# Nanobody replacements against ATP synthase subunit delta

The target is ATP synthase subunit delta from Eubacteriales.

Target sequence: MAELVSKRYASALFELAFEEQKHHKVQEELAFIRSCIEDEPSFFELLKSPLITADEKKDIISNIFRDRVCMEVLNFLYIIIDKGREAYIKDIVNEYILLVDSVQNKVDAVAITAVPMEKQDLLMLQANLSKSSGKNIQLQNQVDPTIIGGVLVKIGDKVIDGTIKNRLATMQEQLSKILV

Starting nanobody, numbered sequentially along the chain: QVQLVESGGGLVQPGGSLRLSCAASGSISNSLLMGWYRQAPGKQRELVAHIYRGGQIEYADSVKGRFTISRDNAKNTVYLQMNSLKPEDTAVYYCNEIDLYRAGRPGIDVSDFVSWGQGTQVTVSS

All structures and binding effects here are inferred by computation, not observed in experiments.

## L to Y at position 33, Y to F at position 52, I to A at position 98

Are these replacements worth making in the starting binder, the first reference?

Probably not; binding is predicted to fall. In CDR1, Y33 adds hydrogen bonds to target S42 and packs against L46, which L33 only grazes. In CDR2, however, F52 lacks the hydroxyl that bonds to target S49, and in CDR3, A98 loses its hold on S42 and L46. The losses seem to outweigh the new bonds.

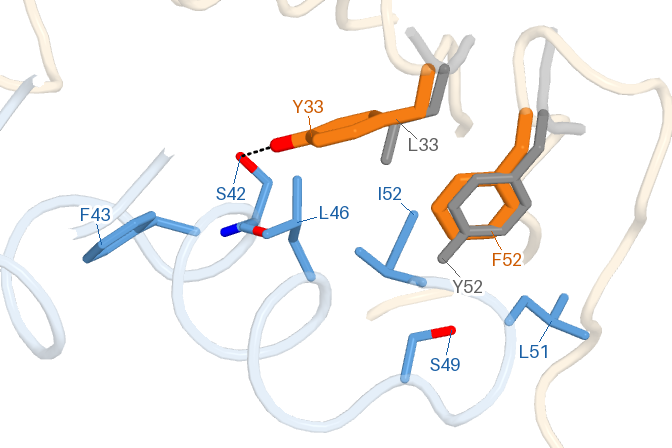
Y to F at position 52 and L to Y at position 33 near target S42, L46 and S49, with old side chains gray, new ones orange and target residues blue. Each close-up shows one of several predicted models, with close polar atoms joined by dashes; only those that persist from model to model count as bonds in the text.

## G to Y at position 107, V to H at position 114

Which should bind more strongly, this variant or the reference?

The reference is predicted to, by far. The variant cannot be placed reliably on the target. In the reference's CDR3, the G107 backbone hydrogen-bonds to target N63 and R68, while V114 rests against E40. A bulky side chain at 107 may disturb that close approach, although H114 could also contribute.

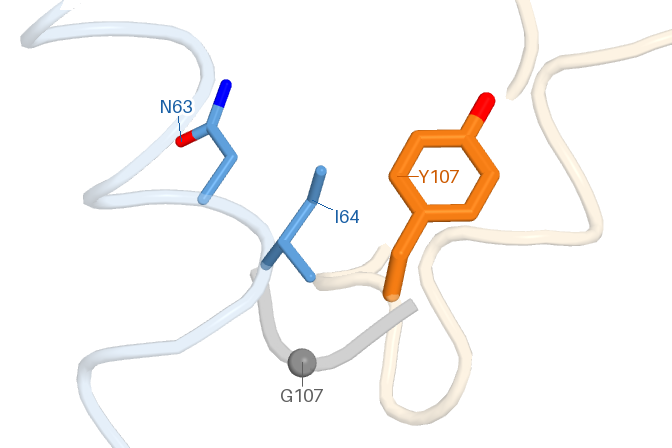
G to Y at position 107, overlaid on the reference pose beside target N63 and I64.

## R to S at position 53, I to V at position 57

Is this CDR2 pair a gain, a loss or neutral for binding?

A predicted gain, and the variant becomes the reference. Neither R nor S at 53 makes lasting contact, and both I and V at 57 just brush target L51, so the contacts do not explain the improvement.

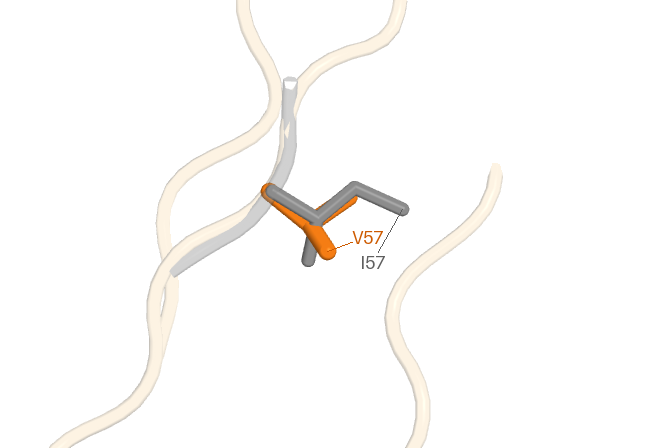
I to V at position 57, with no target residue near enough to draw.

## L to F at position 32, L to I at position 33

In which direction does this CDR1 pair move binding?

No real shift is predicted, so the reference stays. The binder's L32 lies against target L46, whereas F at that position reaches I52, apparently trading one hydrophobic contact for another. I33 grazes L46 just as L33 does.

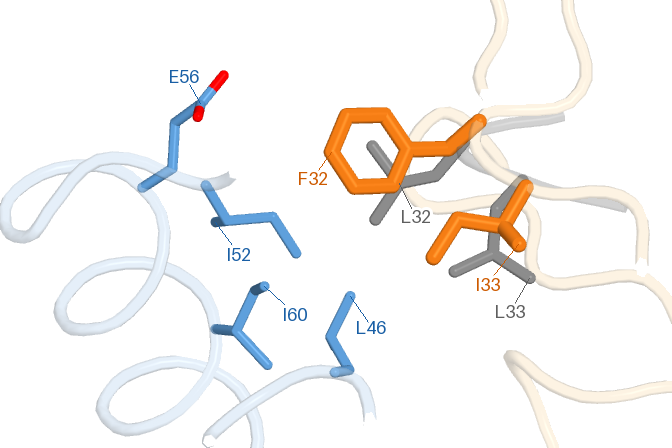
L to F at position 32 and L to I at position 33, near target L46 and I52.

## L to K at position 32, E to Q at position 58, I to V at position 98

Does this variant gain or lose affinity against the reference?

Neither; predicted affinity is about the same, and the reference stays. K32 gives up target L46, and V98 keeps L46 but loses S42. Q58 preserves the hydrogen bond to S49 and packing on L51 while adding P50, suggesting that a charge is unnecessary here. Binder Y52 leaves S49 and L51 to bond with target E56, and the binder's A103 backbone bonds to N63. These exchanges appear to balance.

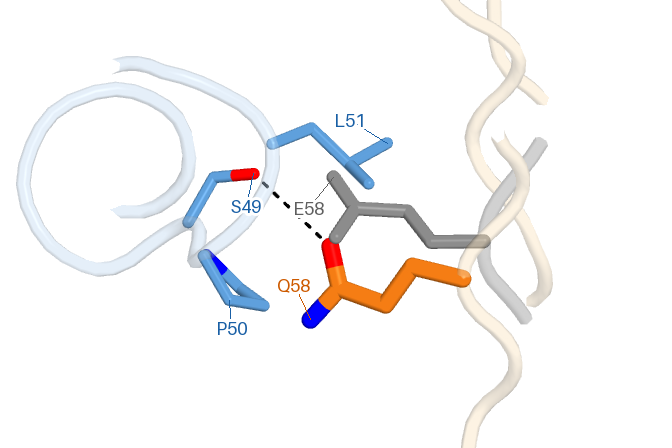
E to Q at position 58, beside target S49, P50 and L51.

## E to L at position 58, F to T at position 113

Is this pair worth adding to the binder?

Probably not; predicted binding falls steeply, with no dependable pose. L58 cannot supply the side-chain hydrogen bond that E58 makes to target S49. In CDR3, T113 offers far less hydrophobic surface than the F that covers target I64. Either replacement could be responsible.

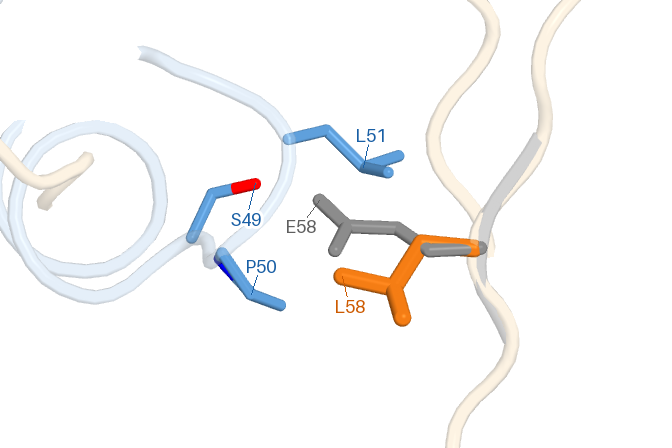
E to L at position 58, overlaid on the reference pose near target S49, P50 and L51.

## I to S at position 98, D to E at position 109, V to S at position 114

Between this CDR3 variant and the reference, which ranks higher?

The reference is expected to bind more strongly. E109 keeps the salt bridge to target R68, S114 swaps packing on E40 for hydrogen bonds to E40 and S42, and binder I108 gains contact with N63. But S98 only skims S42 and leaves L46. Binder L32 also loses L46, and N96 loses its bond to S42. Uncovering the hydrophobic L46 plausibly costs more than the new bonds return.

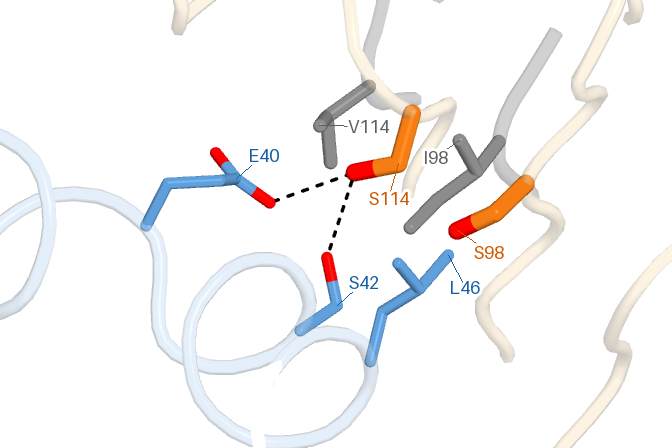
V to S at position 114 and I to S at position 98, near target E40, S42 and L46.

## V to L at position 110, S to I at position 111

Does this CDR3 pair count as a gain, a loss or neutral?

A predicted loss. L110 touches the same target residues as V110, namely C36, E40, F43 and I64, while I111 drops the faint contact S111 has with E40. The contacts explain little, though the larger L may fit this site less comfortably.

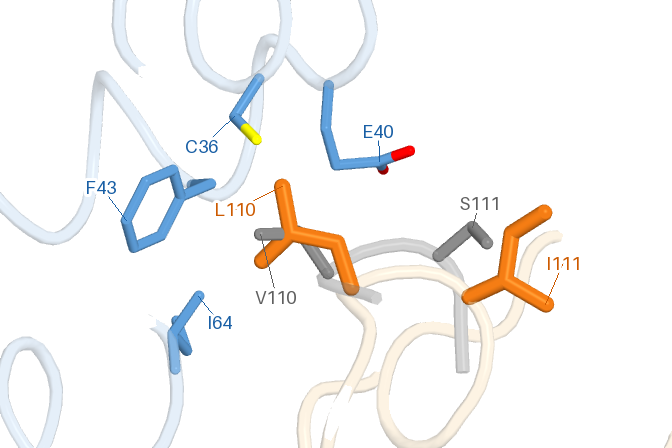
V to L at position 110 and S to I at position 111, near target C36, E40, F43 and I64.

## I to T at position 98, G to A at position 107

Which way does binding go with these replacements?

Sharply downward in the prediction, and no credible pose emerges. T98 puts a polar group where I98 meets target S42 and L46. A107 adds only a methyl, but glycine may permit a backbone shape needed to reach target N63 and R68. The trial cannot separate the two effects.

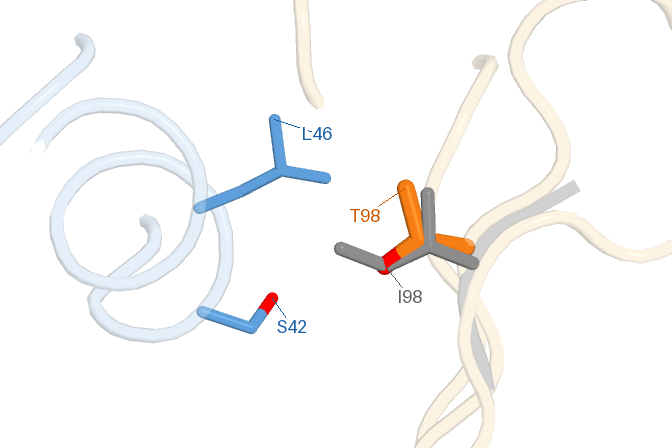
I to T at position 98, beside target S42 and L46.

## L to V at position 33, V to P at position 110

Is affinity gained or lost relative to the reference?

The variant is predicted to gain affinity and becomes the reference. V33 still just grazes target L46, and P110 meets the same C36, E40, F43 and I64 as V110. With no new partners, the cause is uncertain. Proline's compact ring may fit well or stiffen CDR3, but V33 could share the credit.

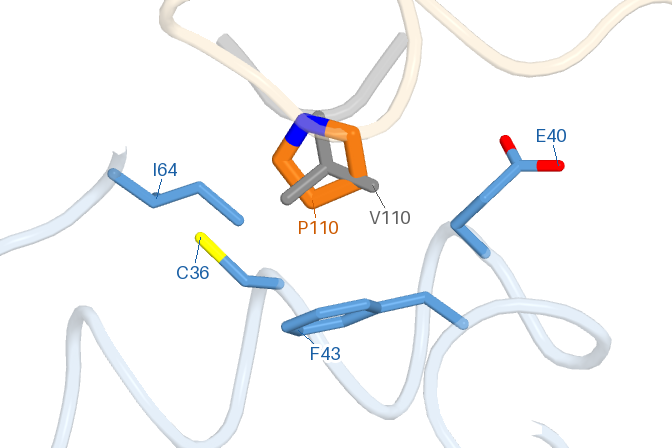
V to P at position 110, among target C36, E40, F43 and I64.

## E to G at position 58, P to T at position 110, S to A at position 111

Would these three replacements pay off?

Probably not; a large drop in binding is predicted, and the pose becomes uncertain. G58 removes the side chain that engages target S49 and L51. T110 brings a hydroxyl toward hydrophobic F43 and I64, and A111 alters a marginal contact with E40. Weakening two separate patches together may be too much.

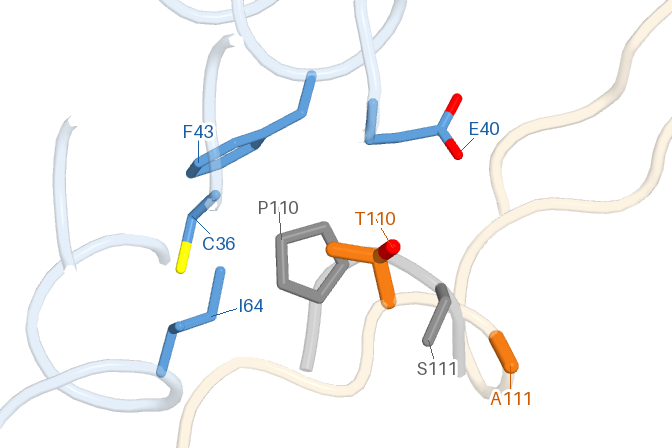
P to T at position 110 and S to A at position 111, near target C36, E40, F43 and I64.

## L to Q at position 100, G to R at position 104, D to L at position 109

Which is the stronger binder, this CDR3 variant or the reference?

The variant appears stronger in the prediction and becomes the reference. Q100 surrenders the contact L100 has with target I60. R104 hydrogen-bonds through its backbone to N63, where G104 has no lasting contact. L109 exchanges the salt bridge with target R68 for packing against R68 and the target's F32. Arginine has a long nonpolar stem, so a hydrophobic neighbor can suit it, though no replacement is tested alone.

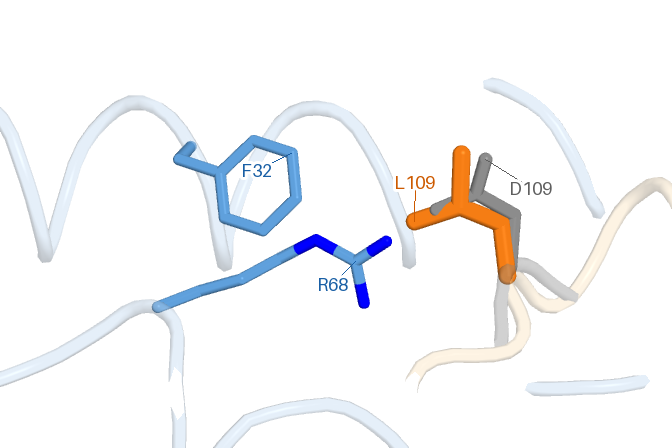
D to L at position 109, beside target F32 and R68.

## L to Y at position 32, P to E at position 110, F to Y at position 113

Gain, loss or neutral: where does this variant belong?

A large predicted loss, without a trustworthy pose. In the reference, binder P110 and F113 both lie against target F43 and I64. E110 would bring a negative charge to this hydrophobic patch, close to target E40, and Y113 adds a hydroxyl. Y32 also enlarges the residue facing L46. The charge is a plausible culprit but is not isolated.

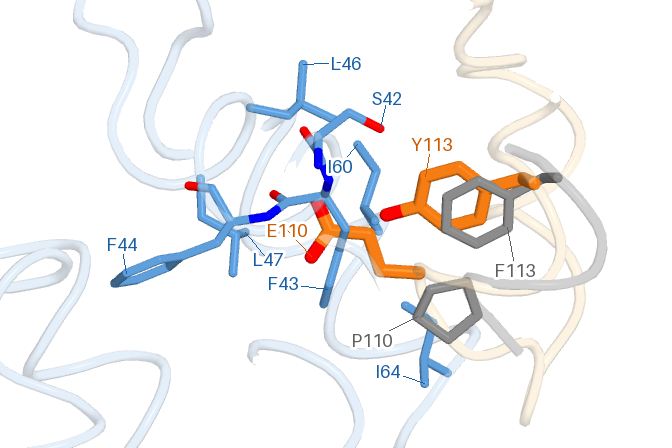
P to E at position 110 and F to Y at position 113, overlaid on the reference pose near target F43, L46 and I64.

## N to P at position 96, L to F at position 109, F to P at position 113

Do these CDR3 replacements push binding up or down?

Far down, by prediction, and the variant finds no reliable placement. P96 cannot reproduce the hydrogen bond from N96 to target S42, P113 removes the aromatic ring over F43 and I64, and F109 adds bulk beside target F32 and R68. Two new prolines may also reshape the loop.

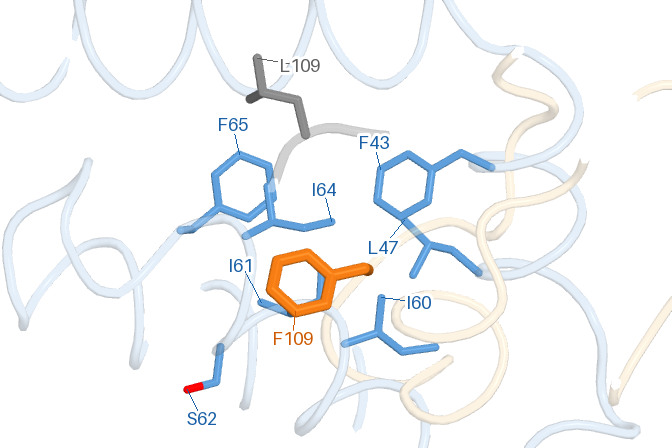
L to F at position 109, overlaid on the reference pose near target F43, I64 and F65.

## R to L at position 104, P to V at position 110

Does this pair raise or lower affinity compared with the reference?

It lowers predicted affinity. L104 only brushes target N63, losing the backbone hydrogen bond. V110 retains the same partners as P110, but binder L109 slips off target F32. This suggests that R104, P110 or both help position the loop.

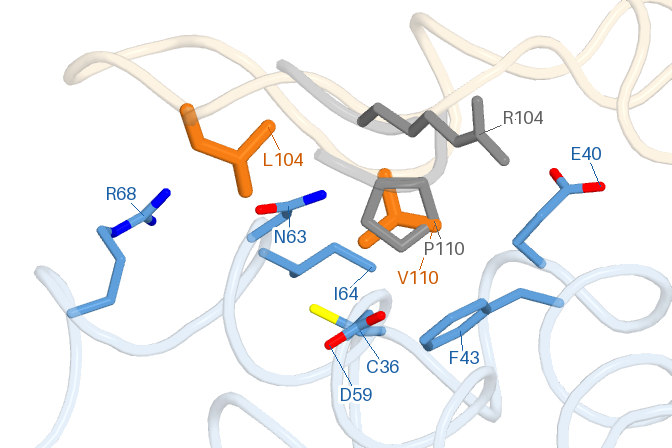
P to V at position 110 and R to L at position 104, near target F43, N63 and I64.

## The overall best design

Which design comes out ahead?

It carries L to V at position 33, R to S at 53, I to V at 57, L to Q at 100, G to R at 104, D to L at 109 and V to P at 110. It is predicted to bind far better than the start, with a confidently modelled interface.

Final sequence: QVQLVESGGGLVQPGGSLRLSCAASGSISNSLVMGWYRQAPGKQRELVAHIYSGGQVEYADSVKGRFTISRDNAKNTVYLQMNSLKPEDTAVYYCNEIDQYRARRPGILPSDFVSWGQGTQVTVSS

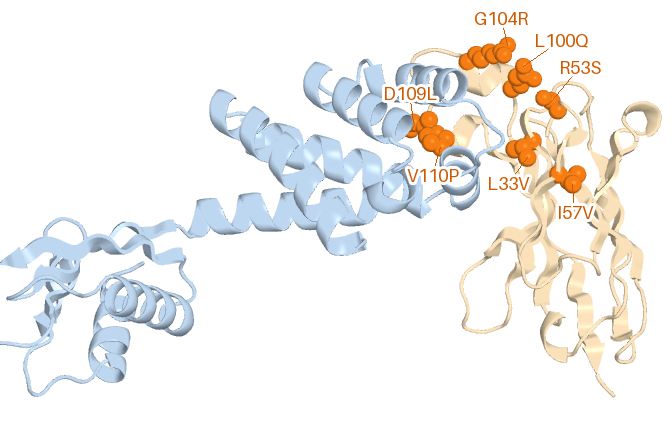
The whole final complex, with the target pale blue, the binder pale orange and side chains that differ from the start as orange spheres.

## What does this target want from a binder?

The predictions favor hydrophobic CDR3 side chains over the target's helical surface: compact P110 against C36, F43 and I64, aromatic F113 against F43 and I64, and L109 against F32 and R68. They favor keeping G107 and R104, whose backbones bond to N63. Nonpolar I98 and L32 cover target L46, although V98 and F or K at 32 appear in variants with unchanged predicted binding.

Around these contacts, they favor hydrogen-bonding side chains: binder Y52 and E58 (or Q58) at the target's S49 loop, N96 at S42, and framework W116 at E40. Framework Y37 and L47 add packing against target E45.

They disfavor variants with a side chain at 107, a larger or polar residue at 110, anything tried in place of F113, A, S or T at 98, or no hydrogen-bonding group at 58. Every trial combines replacements, so these preferences for individual positions remain inferences.